The target is the MsrB domain of mouse mitochondrial methionine-R-sulfoxide reductase B3, an enzyme that repairs oxidized methionine. The site consists mostly of loops, with a few strand residues, and presents aromatic side chains, a methionine and a patch of mixed charge. The binder is an antibody Fv. Every structure and outcome described here is computed, and none has been confirmed by experiment.

Target sequence: QQELRKRLTPLQYHVTQEKGTESAFEGEYTHHKDPGIYKCVVCGTPLFKSETKFDSGSGWPAFHDVISSEAIEFTDDFSYGMHRVETSCSQCGAHLGHIFDDGPRPTGKRYCINSASLSFTPA

Starting Fv: VH: QVQLVQSGAEVKKPGASVKVSCKAFGYTFTSYLIHWVRQAPGQGLEWVGWISPNNGLTNYAQKFQGRVTMTRDTSISTAYMELSRLRSDDTAVYYCARSRQDVFRFEIWGQGTMVTVSS VL: DIQMTQSPSSVSASVGDRVTIACRASESIDNMLNWYQQRPGKAPQLLIYAAKFLASGVPSRFSGSGSGTDFTLTINSLQPEDFATYYCQQGFDLRLTFGGGTKLEIK

Predicted structure:
């Protein structure tokens, strides 16, 4: 709401609250490799472990698995003229990105996540 | 190895239809889009459309609406492009190419299929 | 649809020359501009993606720049294998479009 606009940067607000997408290759975490935990930038819920992060070449941070099955909510997304599956934080509803089936083993999944939806806690 | 292998050259008369196939190897066919791009002799590249093999959804360039139909058979990892009511200016090499669902660039192309439309 | 305009349509150059090719979009495409190289009789090959990143195996004499509507491909120190046709392509919209191409010929 209004408090979020003050606490979040314009980009963070646009992405998490308005389902925006940051520009490819410009996000803070696109090439980030430090060990630790990626959390929802809005509410701090742990979402991804650094061990599941991989270089997808897509221009956005990519993870092949979520930290726990309850952390992320999946919603069919038919906007944009195709079928995608949106990922959102299960605790606060913040938009994170989308999930695809072109990811690496062991899961075959690619969680394609906006850096602007994440904060990072080093190990 | 990831590759796309297309059907052979076709010679057609005006008014006929042609169906070109594109068989995928070395990756999960339903996880990526298949695009079709054509190139008339001596001319540039022209995007025709894409199909999502997972669910059959398509998006066509406006120029081809009503004349092109893209389909797929997931059991044999093959995409098809059918172009109807052929005209001589449909003479071109037709390529298939692969992209991710969210990233529209083509690292993998088929070898191309020459379609010649002549009286 | 987003129109992509390439210039020049052709260029003559010598081995060792520096060549610059321009591509302009009719509206902003952010950084979602790709470049392809096509040799005669062959399928196009991805050269540069997202305006500036080299595709796998592409020599460092190739570079790309730009964002928004104006983009440039530069080839430093041309080699014999670089004489080909180059195309830009926007990947921003669901309906993709290519530039008209630039044929690079040996002088």
């Amino acid at each position: 709401q209004q408090e979020l606009r003050k606490r979040l940067t314009p980009l963070q607000y646009h992405v998490t609250q308005e389902k925006g997408t940051e520009s490819a290759f410009e996000g803070e975490y696109t090439h980030h490799k430090d060990p630790g935990i990626y959390k929802c930038v809005v509410c701090g819920t742990p979402l991804f472990k650094s061990e599941t992060k991989f270089d997808s070449g897509s221009g956005w941070p990519a993870f092949h698995d979520v930290i726990s099955s309850e952390a992320i909510e999946f919603t069919d997304d038919f906007s944009y003229g195709m079928h995608r599956v949106e990922t959102s934080c299960s605790q606060c509803g913040a938009h994170l990105g989308h999930i695809f089936d072109d990811g690496p083993r062991p899961t075959g999944k690619r969680y394609c996540i906006n850096s602007a939806s994440l904060s990072f806690t080093p190990a | 190895q990831v590759q796309l292998v297309q059907s052979g050259a076709e010679v057609k008369k005006p008014g006929a239809s042609v169906k070109v196939s594109c068989k995928a190897f070395g990756y999960t066919f339903t996880s990526y889009l298949i695009h079709w791009v054509r190139q008339a002799p001596g001319q540039g590249l022209e995007w025709v459309g894409w199909i999502s093999p997972n669910n059959g959804l398509t998006n066509y360039a406006q120029k081809f609406q009503g004349r092109v139909t893209m389909t797929r058979d997931t059991s044999i990892s093959t995409a098809y492009m059918e172009l109807s009511r052929l005209r001589s200016d449909d003479t071109a090499v037709y390529y298939c190419a692969r992209s991710r669902q969210d990233v529209f660039r083509f690292e993998i192309w088929g070898q191309g299929t020459m379609v010649t439309v002549s009286s | 649809d987003i129109q992509m305009t390439q210039s020049p349509s052709s260029v003559s150059a010598s081995v060792g020359d520096r060549v610059t090719i321009a591509c302009r979009a009719s509206e902003s495409i952010d950084n979602m501009l790709n470049w392809y190289q096509q040799r005669p009789g062959k399928a196009p090959q991805l050269l540069i993606y997202a305006a500036k990143f080299l595709a796998s195996g592409v020599p460092s004499r190739f570079s790309g720049s730009g964002s928004g509507t104006d983009f440039t491909l530069t080839i430093n120190s041309l080699q014999p294998e670089d004489f080909a046709t180059y195309y830009c392509q926007q990947g921003f919209d669901l309906r993709l479009t290519f530039g008209g191409g630039t044929k690079l010929e040996i002088k």

Numbering is sequential along each chain rather than by an antibody scheme. Each variant is made from the best design so far, called the parent, and compared with it.

## Variant 1: Two larger side chains

Heavy-chain S31K is paired with light-chain L94Y. The serine lies against target D101 and D102 and hydrogen-bonds to the D101 backbone, while the leucine rests on target Y80 and M82.

Following these mutations, the target is predicted to be bound less well than by the parent. The lysine keeps the serine's contacts, but the tyrosine touches only target Y80, and heavy-chain D102 loses its salt bridge to target R110. Either loss may contribute, and neither mutation is kept.

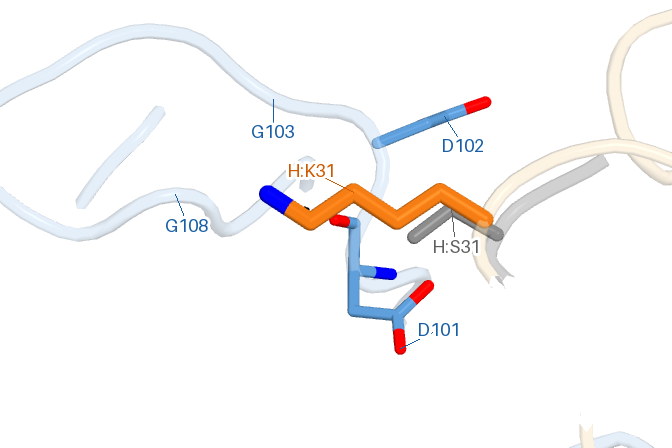
Heavy-chain S31K near target D101 and D102, with the old side chain gray, the new one orange and target residues blue. Here and below, any dashes link polar atoms that lie close in one sampled model; the text counts only contacts that most of the models share.

## Variant 2: CDR-H3 and CDR-L2

The mutations are heavy-chain R105W and light-chain F53Q. The arginine hydrogen-bonds to the backbone of target G57, and the phenylalanine lies against target F25.

The pair would seem to leave predicted affinity higher. The tryptophan settles against target S58, heavy-chain V103 shifts from target S58 to W60, and the glutamine still touches target F25. A broad ring may suit this small-residue loop better than a charge that is costly to desolvate. Both mutations are carried forward.

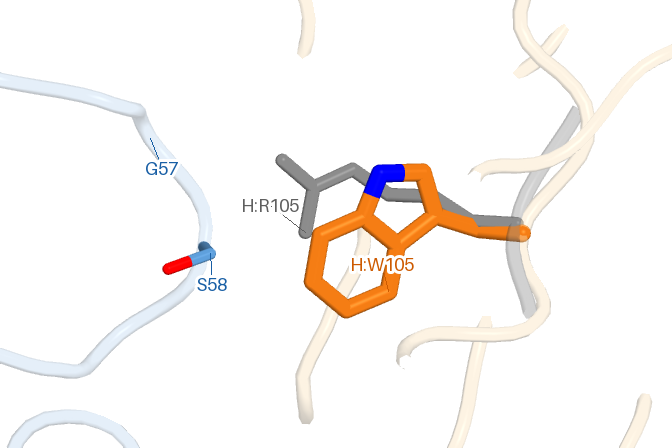
Heavy-chain R105W beside target G57 and S58.

## Variant 3: Two light-chain loops

Light-chain Q53F/L94D restores the phenylalanine facing target F25 and replaces a leucine that touches target Y80.

Compared with the parent's, this variant's computed affinity is far lower, and it is discarded. No reliable arrangement of the complex emerges, so contacts cannot explain the result. Since the starting design accommodates the phenylalanine, suspicion falls on the aspartate, a charge placed against a largely nonpolar patch.

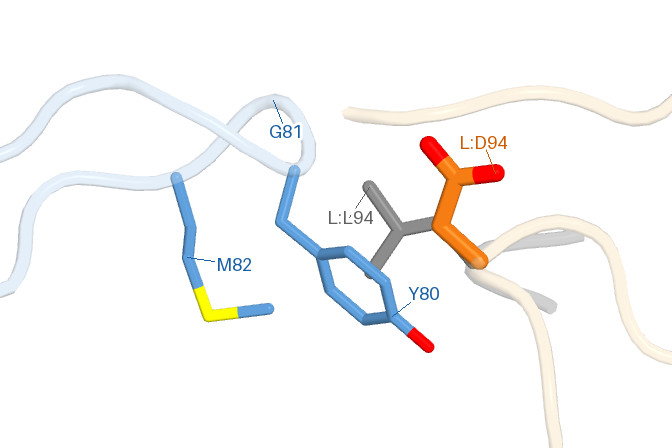
Light-chain L94D with target Y80, G81 and M82.

## Variant 4: Three loops together

Heavy-chain L57I/R100K accompanies light-chain L94P. In the parent, heavy-chain L57 contacts target M82 and H83, the arginine hydrogen-bonds to the target S56 backbone near target R110, and light-chain L94 touches target Y80.

Following these changes, the modelled complex shows improved binding, and all three are kept. The lysine forms a salt bridge with target D102, though it remains near the like charge of R110. The proline meets target M82, while the isoleucine only grazes target G81 and H83. The salt bridge is a plausible source of the gain, but its share cannot be separated.

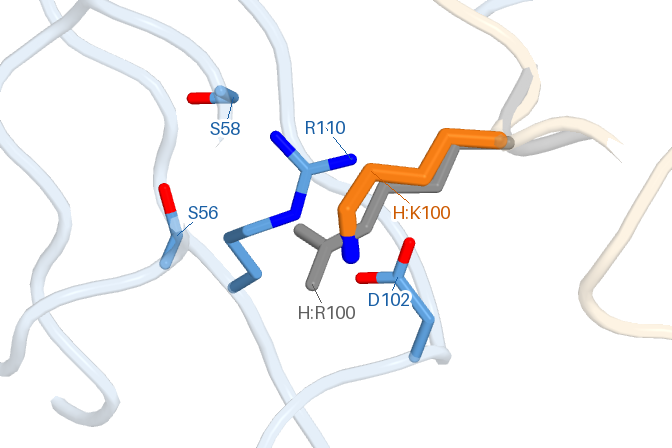
Heavy-chain R100K among target S56, S58, D102 and R110.

## Variant 5: Three heavy-chain positions

Heavy-chain I57L/K100L/W105R replaces the isoleucine skirting target G81 and H83, the lysine paired with target D102, and the tryptophan on target S58.

Benchmarked against the parent, the variant ranks far lower for predicted binding and is dropped. Heavy-chain L100 touches target S58 but cannot form a salt bridge, and the arginine returns to the target G57 backbone. Heavy-chain S31, Y32 and W50 also lose contacts. The missing charge pair and ring may both matter.

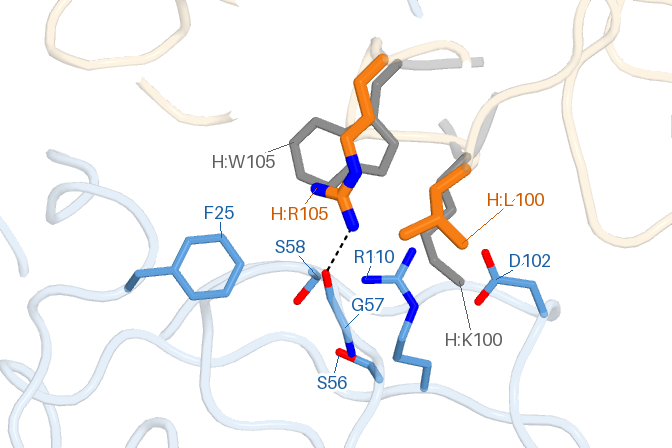
Heavy-chain K100L/W105R with target S56, G57, S58, D102 and R110.

## Variant 6: Tryptophan out, tryptophan in

Heavy-chain W50I removes a ring from target M82, and light-chain Q53W replaces the glutamine on target F25.

After these mutations, the binder is expected to show a large loss in affinity, so the parent stands. The new tryptophan still meets target F25, but the isoleucine makes no lasting contact, and heavy-chain K100 loses its salt bridge. Methionine associates favorably with aromatic rings, so uncovering target M82 is a likely cost.

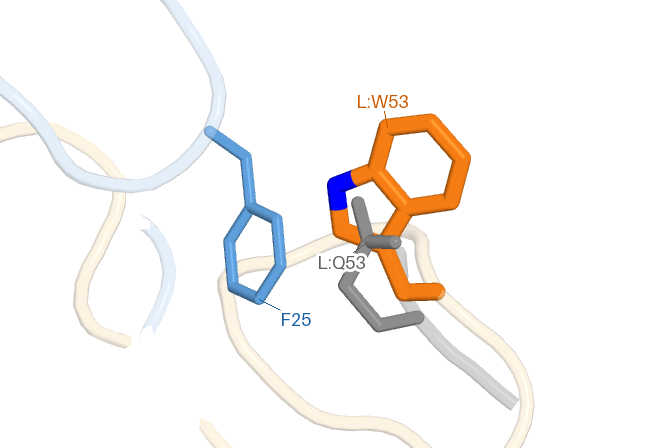
Light-chain Q53W beside target F25.

## Variant 7: Around the methionine

Heavy-chain F104Y and light-chain P94W alter two residues that both rest on target M82.

With this pair, the target is predicted to be bound less well, and neither mutation is retained. The tyrosine stays on target M82, while the tryptophan lies against target Y80 and hydrogen-bonds to its backbone. Further contacts appear elsewhere, so the contacts do not readily explain the decline.

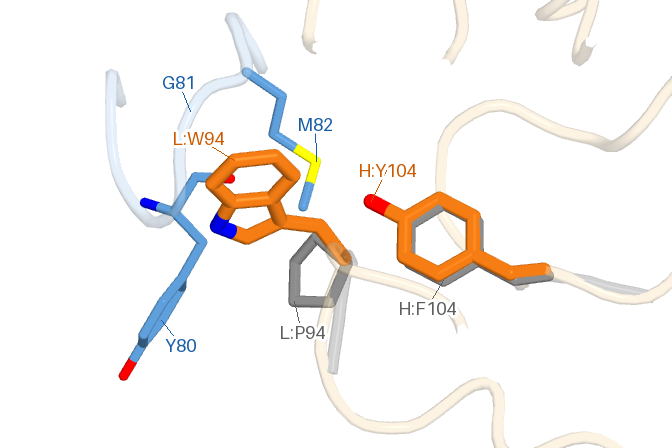
Light-chain P94W and heavy-chain F104Y around target Y80, G81 and M82.

## Variant 8: Two rings and an amide

Heavy-chain S31Y/D102Q joins light-chain M32W. The serine contacts target D101 and D102, the aspartate touches target F100 and pairs with R110, and the methionine lies on target W60.

These mutations appear to leave computed affinity far lower, and the parent is unchanged. The complex has no dependable predicted geometry. Crowding by the larger rings and loss of the salt bridge are both possible causes.

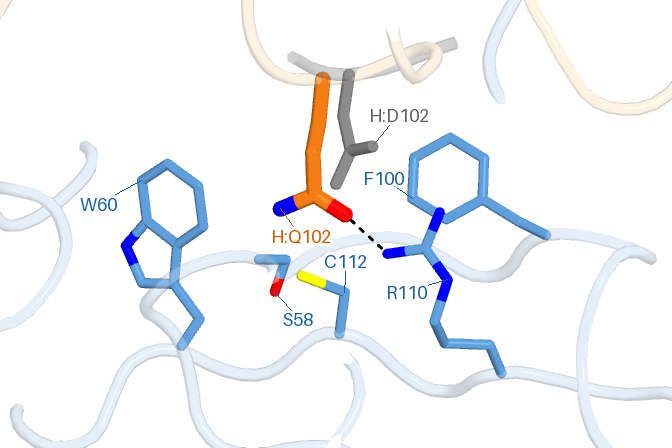
Heavy-chain D102Q with target W60, F100 and R110.

## Variant 9: Two polar replacements

Heavy-chain I57S/F104H changes the isoleucine that brushes target G81 and H83 and the phenylalanine on target M82.

The variant's predicted affinity is lower than the parent's, and it is set aside. Neither new residue holds a contact, heavy-chain W50 leaves target M82, and the heavy-chain K100 salt bridge disappears. Smaller, more polar side chains probably make poorer surroundings for the methionine.

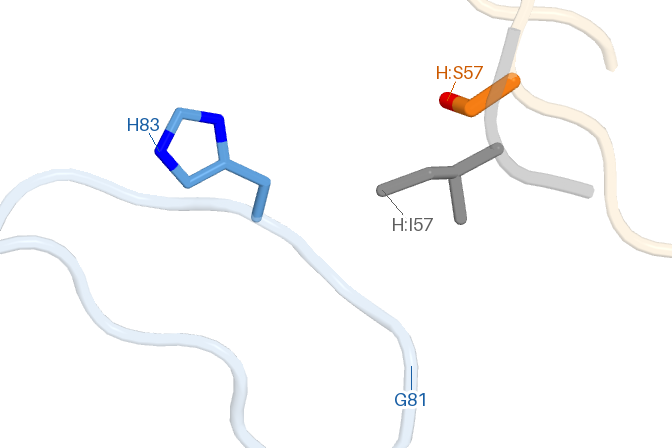
Heavy-chain I57S near target G81 and H83.

## Variant 10: Within CDR-H3

Heavy-chain K100L/F104W replaces the lysine paired with target D102 and enlarges the ring on target M82.

Following the change, the modelled complex shows severely impaired binding, and the parent is retained. The tryptophan maintains contact with target M82. The leucine rests on target S56 and S58, while heavy-chain S31 and Y32 both let go of target D102. This suggests that the lysine helps position its neighbors on the acidic loop.

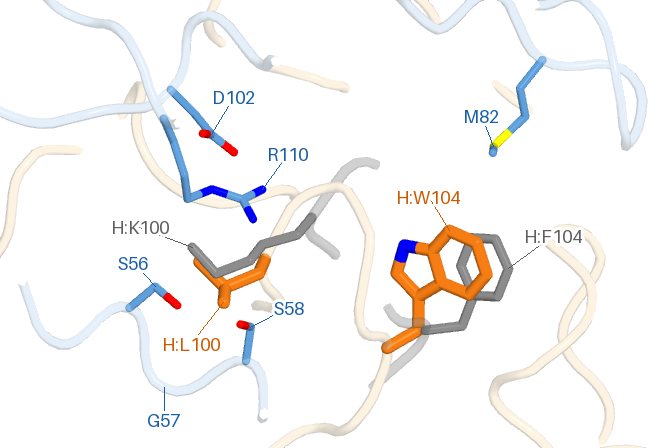
Heavy-chain K100L/F104W with target S56, S58, M82 and D102.

## Variant 11: A leucine and two reversions

Heavy-chain K100L/W105R is combined with light-chain Q53F. The outgoing residues contact target D102, S58 and F25, respectively.

Set against the parent, this variant ranks far lower for predicted binding and is not kept. The leucine touches target S58, the arginine bonds to the target G57 backbone, and the phenylalanine meets target F25. Heavy-chain S31 and Y32 again lose contacts. All three variants bearing heavy-chain K100L fall steeply, which implicates it, although none tests it alone.

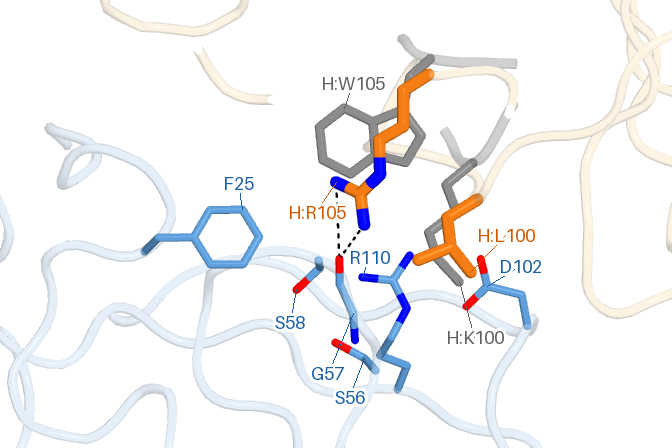
Heavy-chain K100L/W105R with target F25, G57, S58 and D102.

## Variant 12: Outside the contact surface

Heavy-chain E107Q and light-chain I29V/A55Q alter residues with no persistent target contact.

After these mutations, the binder is expected to show a slight gain in affinity, and the variant becomes the parent. The new residues make no steady contact either. An indirect effect on charge or loop shape is possible, but the contacts offer no explanation.

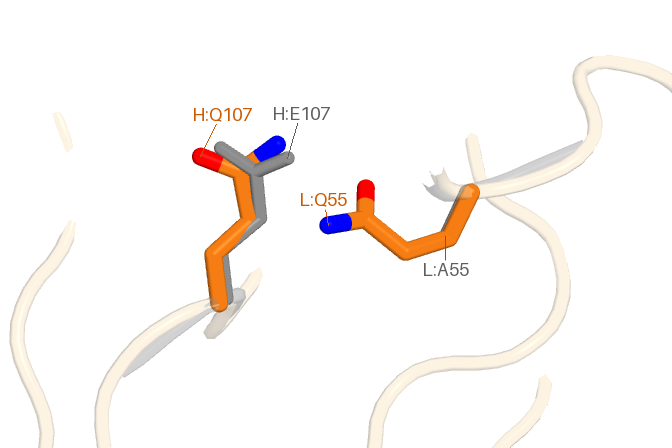
Heavy-chain E107Q and light-chain A55Q, with no target residue close enough to draw.

## Variant 13: Two arginines and an isoleucine

Heavy-chain Y32R accompanies light-chain M32R/P94I. The tyrosine lies against target D102, the methionine rests on target W60, and the proline only skims target Y80 and M82 in this parent.

With these changes, the target is predicted to be bound far less well, and none is kept. Heavy-chain R32 forms a salt bridge with target D102, but heavy-chain K100 loses its own and S31 leaves target D101. Light-chain R32 stays on target W60, and the isoleucine touches target Y80, G81 and M82. One arginine may compete with the lysine, while the other may pay for partly burying its charge.

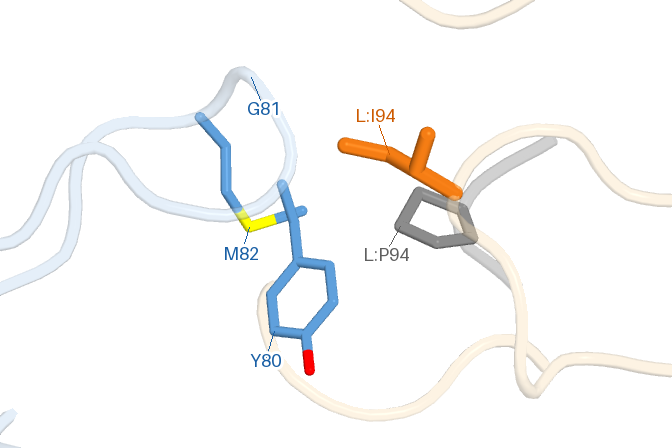
Light-chain P94I beside target Y80, G81 and M82.

## Variant 14: CDR-H2 and CDR-L3

Heavy-chain N54S and light-chain F92H replace residues that have no regular partner on the target.

The pair would seem to leave predicted affinity about where it was. Neither replacement engages the target, which fits the neutral result, and the parent stays.

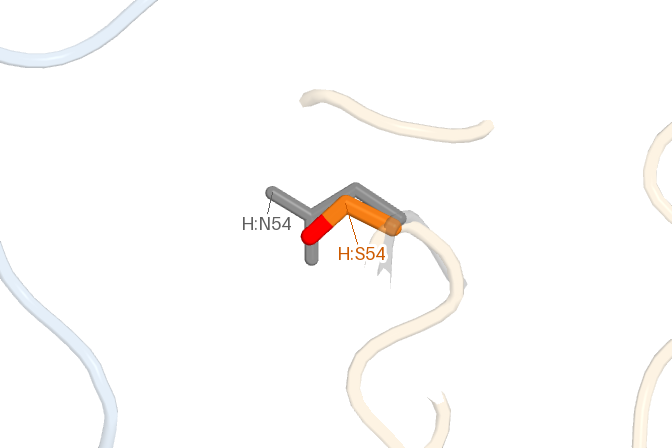
Heavy-chain N54S, with no target residue near enough to show.

## What the target favors

The best design is variant 12, which carries heavy-chain L57I/R100K/R105W/E107Q and light-chain I29V/F53Q/A55Q/L94P. Its interface is modelled with confidence, and its predicted binding is far better than that of the starting Fv.

Final Fv: VH: QVQLVQSGAEVKKPGASVKVSCKAFGYTFTSYLIHWVRQAPGQGLEWVGWISPNNGITNYAQKFQGRVTMTRDTSISTAYMELSRLRSDDTAVYYCARSKQDVFWFQIWGQGTMVTVSS VL: DIQMTQSPSSVSASVGDRVTIACRASESVDNMLNWYQQRPGKAPQLLIYAAKQLQSGVPSRFSGSGSGTDFTLTINSLQPEDFATYYCQQGFDPRLTFGGGTKLEIK

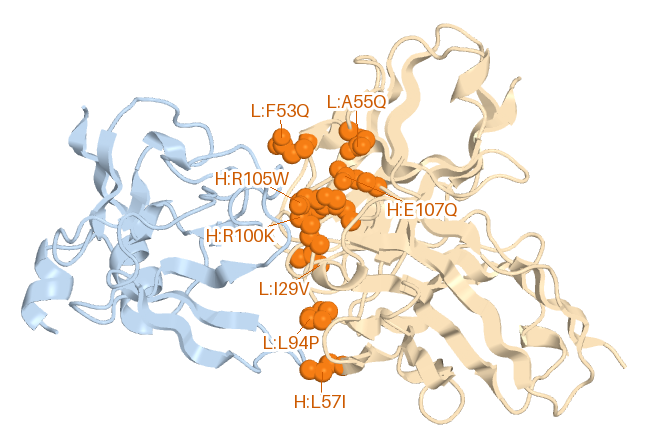
The final complex, with the target pale blue, the binder pale orange and side chains that differ from the start as orange spheres.

Because mutations come in groups, preferences at single positions are inferences. The predictions favor complementary charges in CDR-H3, with heavy-chain K100 facing target D102 and heavy-chain D102 facing target R110. Beside them, the small heavy-chain S31 and aromatic Y32 hold the target's acidic loop, and heavy-chain Q101 rests on target F100.

Around these charges, the predictions favor uncharged packing. The heavy-chain rings W50 and W105 cover target M82 and S58, and the nonpolar heavy-chain V103 and light-chain M32 meet target W60. Light-chain Y49, A50 and Q53 surround target F25, while light-chain D30 and N31 hydrogen-bond to target S23 and A24. No variant that replaces heavy-chain F104 or light-chain P94 matches its parent, although neither is a firm contact in the final model.

The changes to avoid, by these predictions, are leucine at heavy-chain 100, a competing positive charge at heavy-chain 32, loss of aromatic cover on target M82, and charged side chains at light-chain 32 or 94.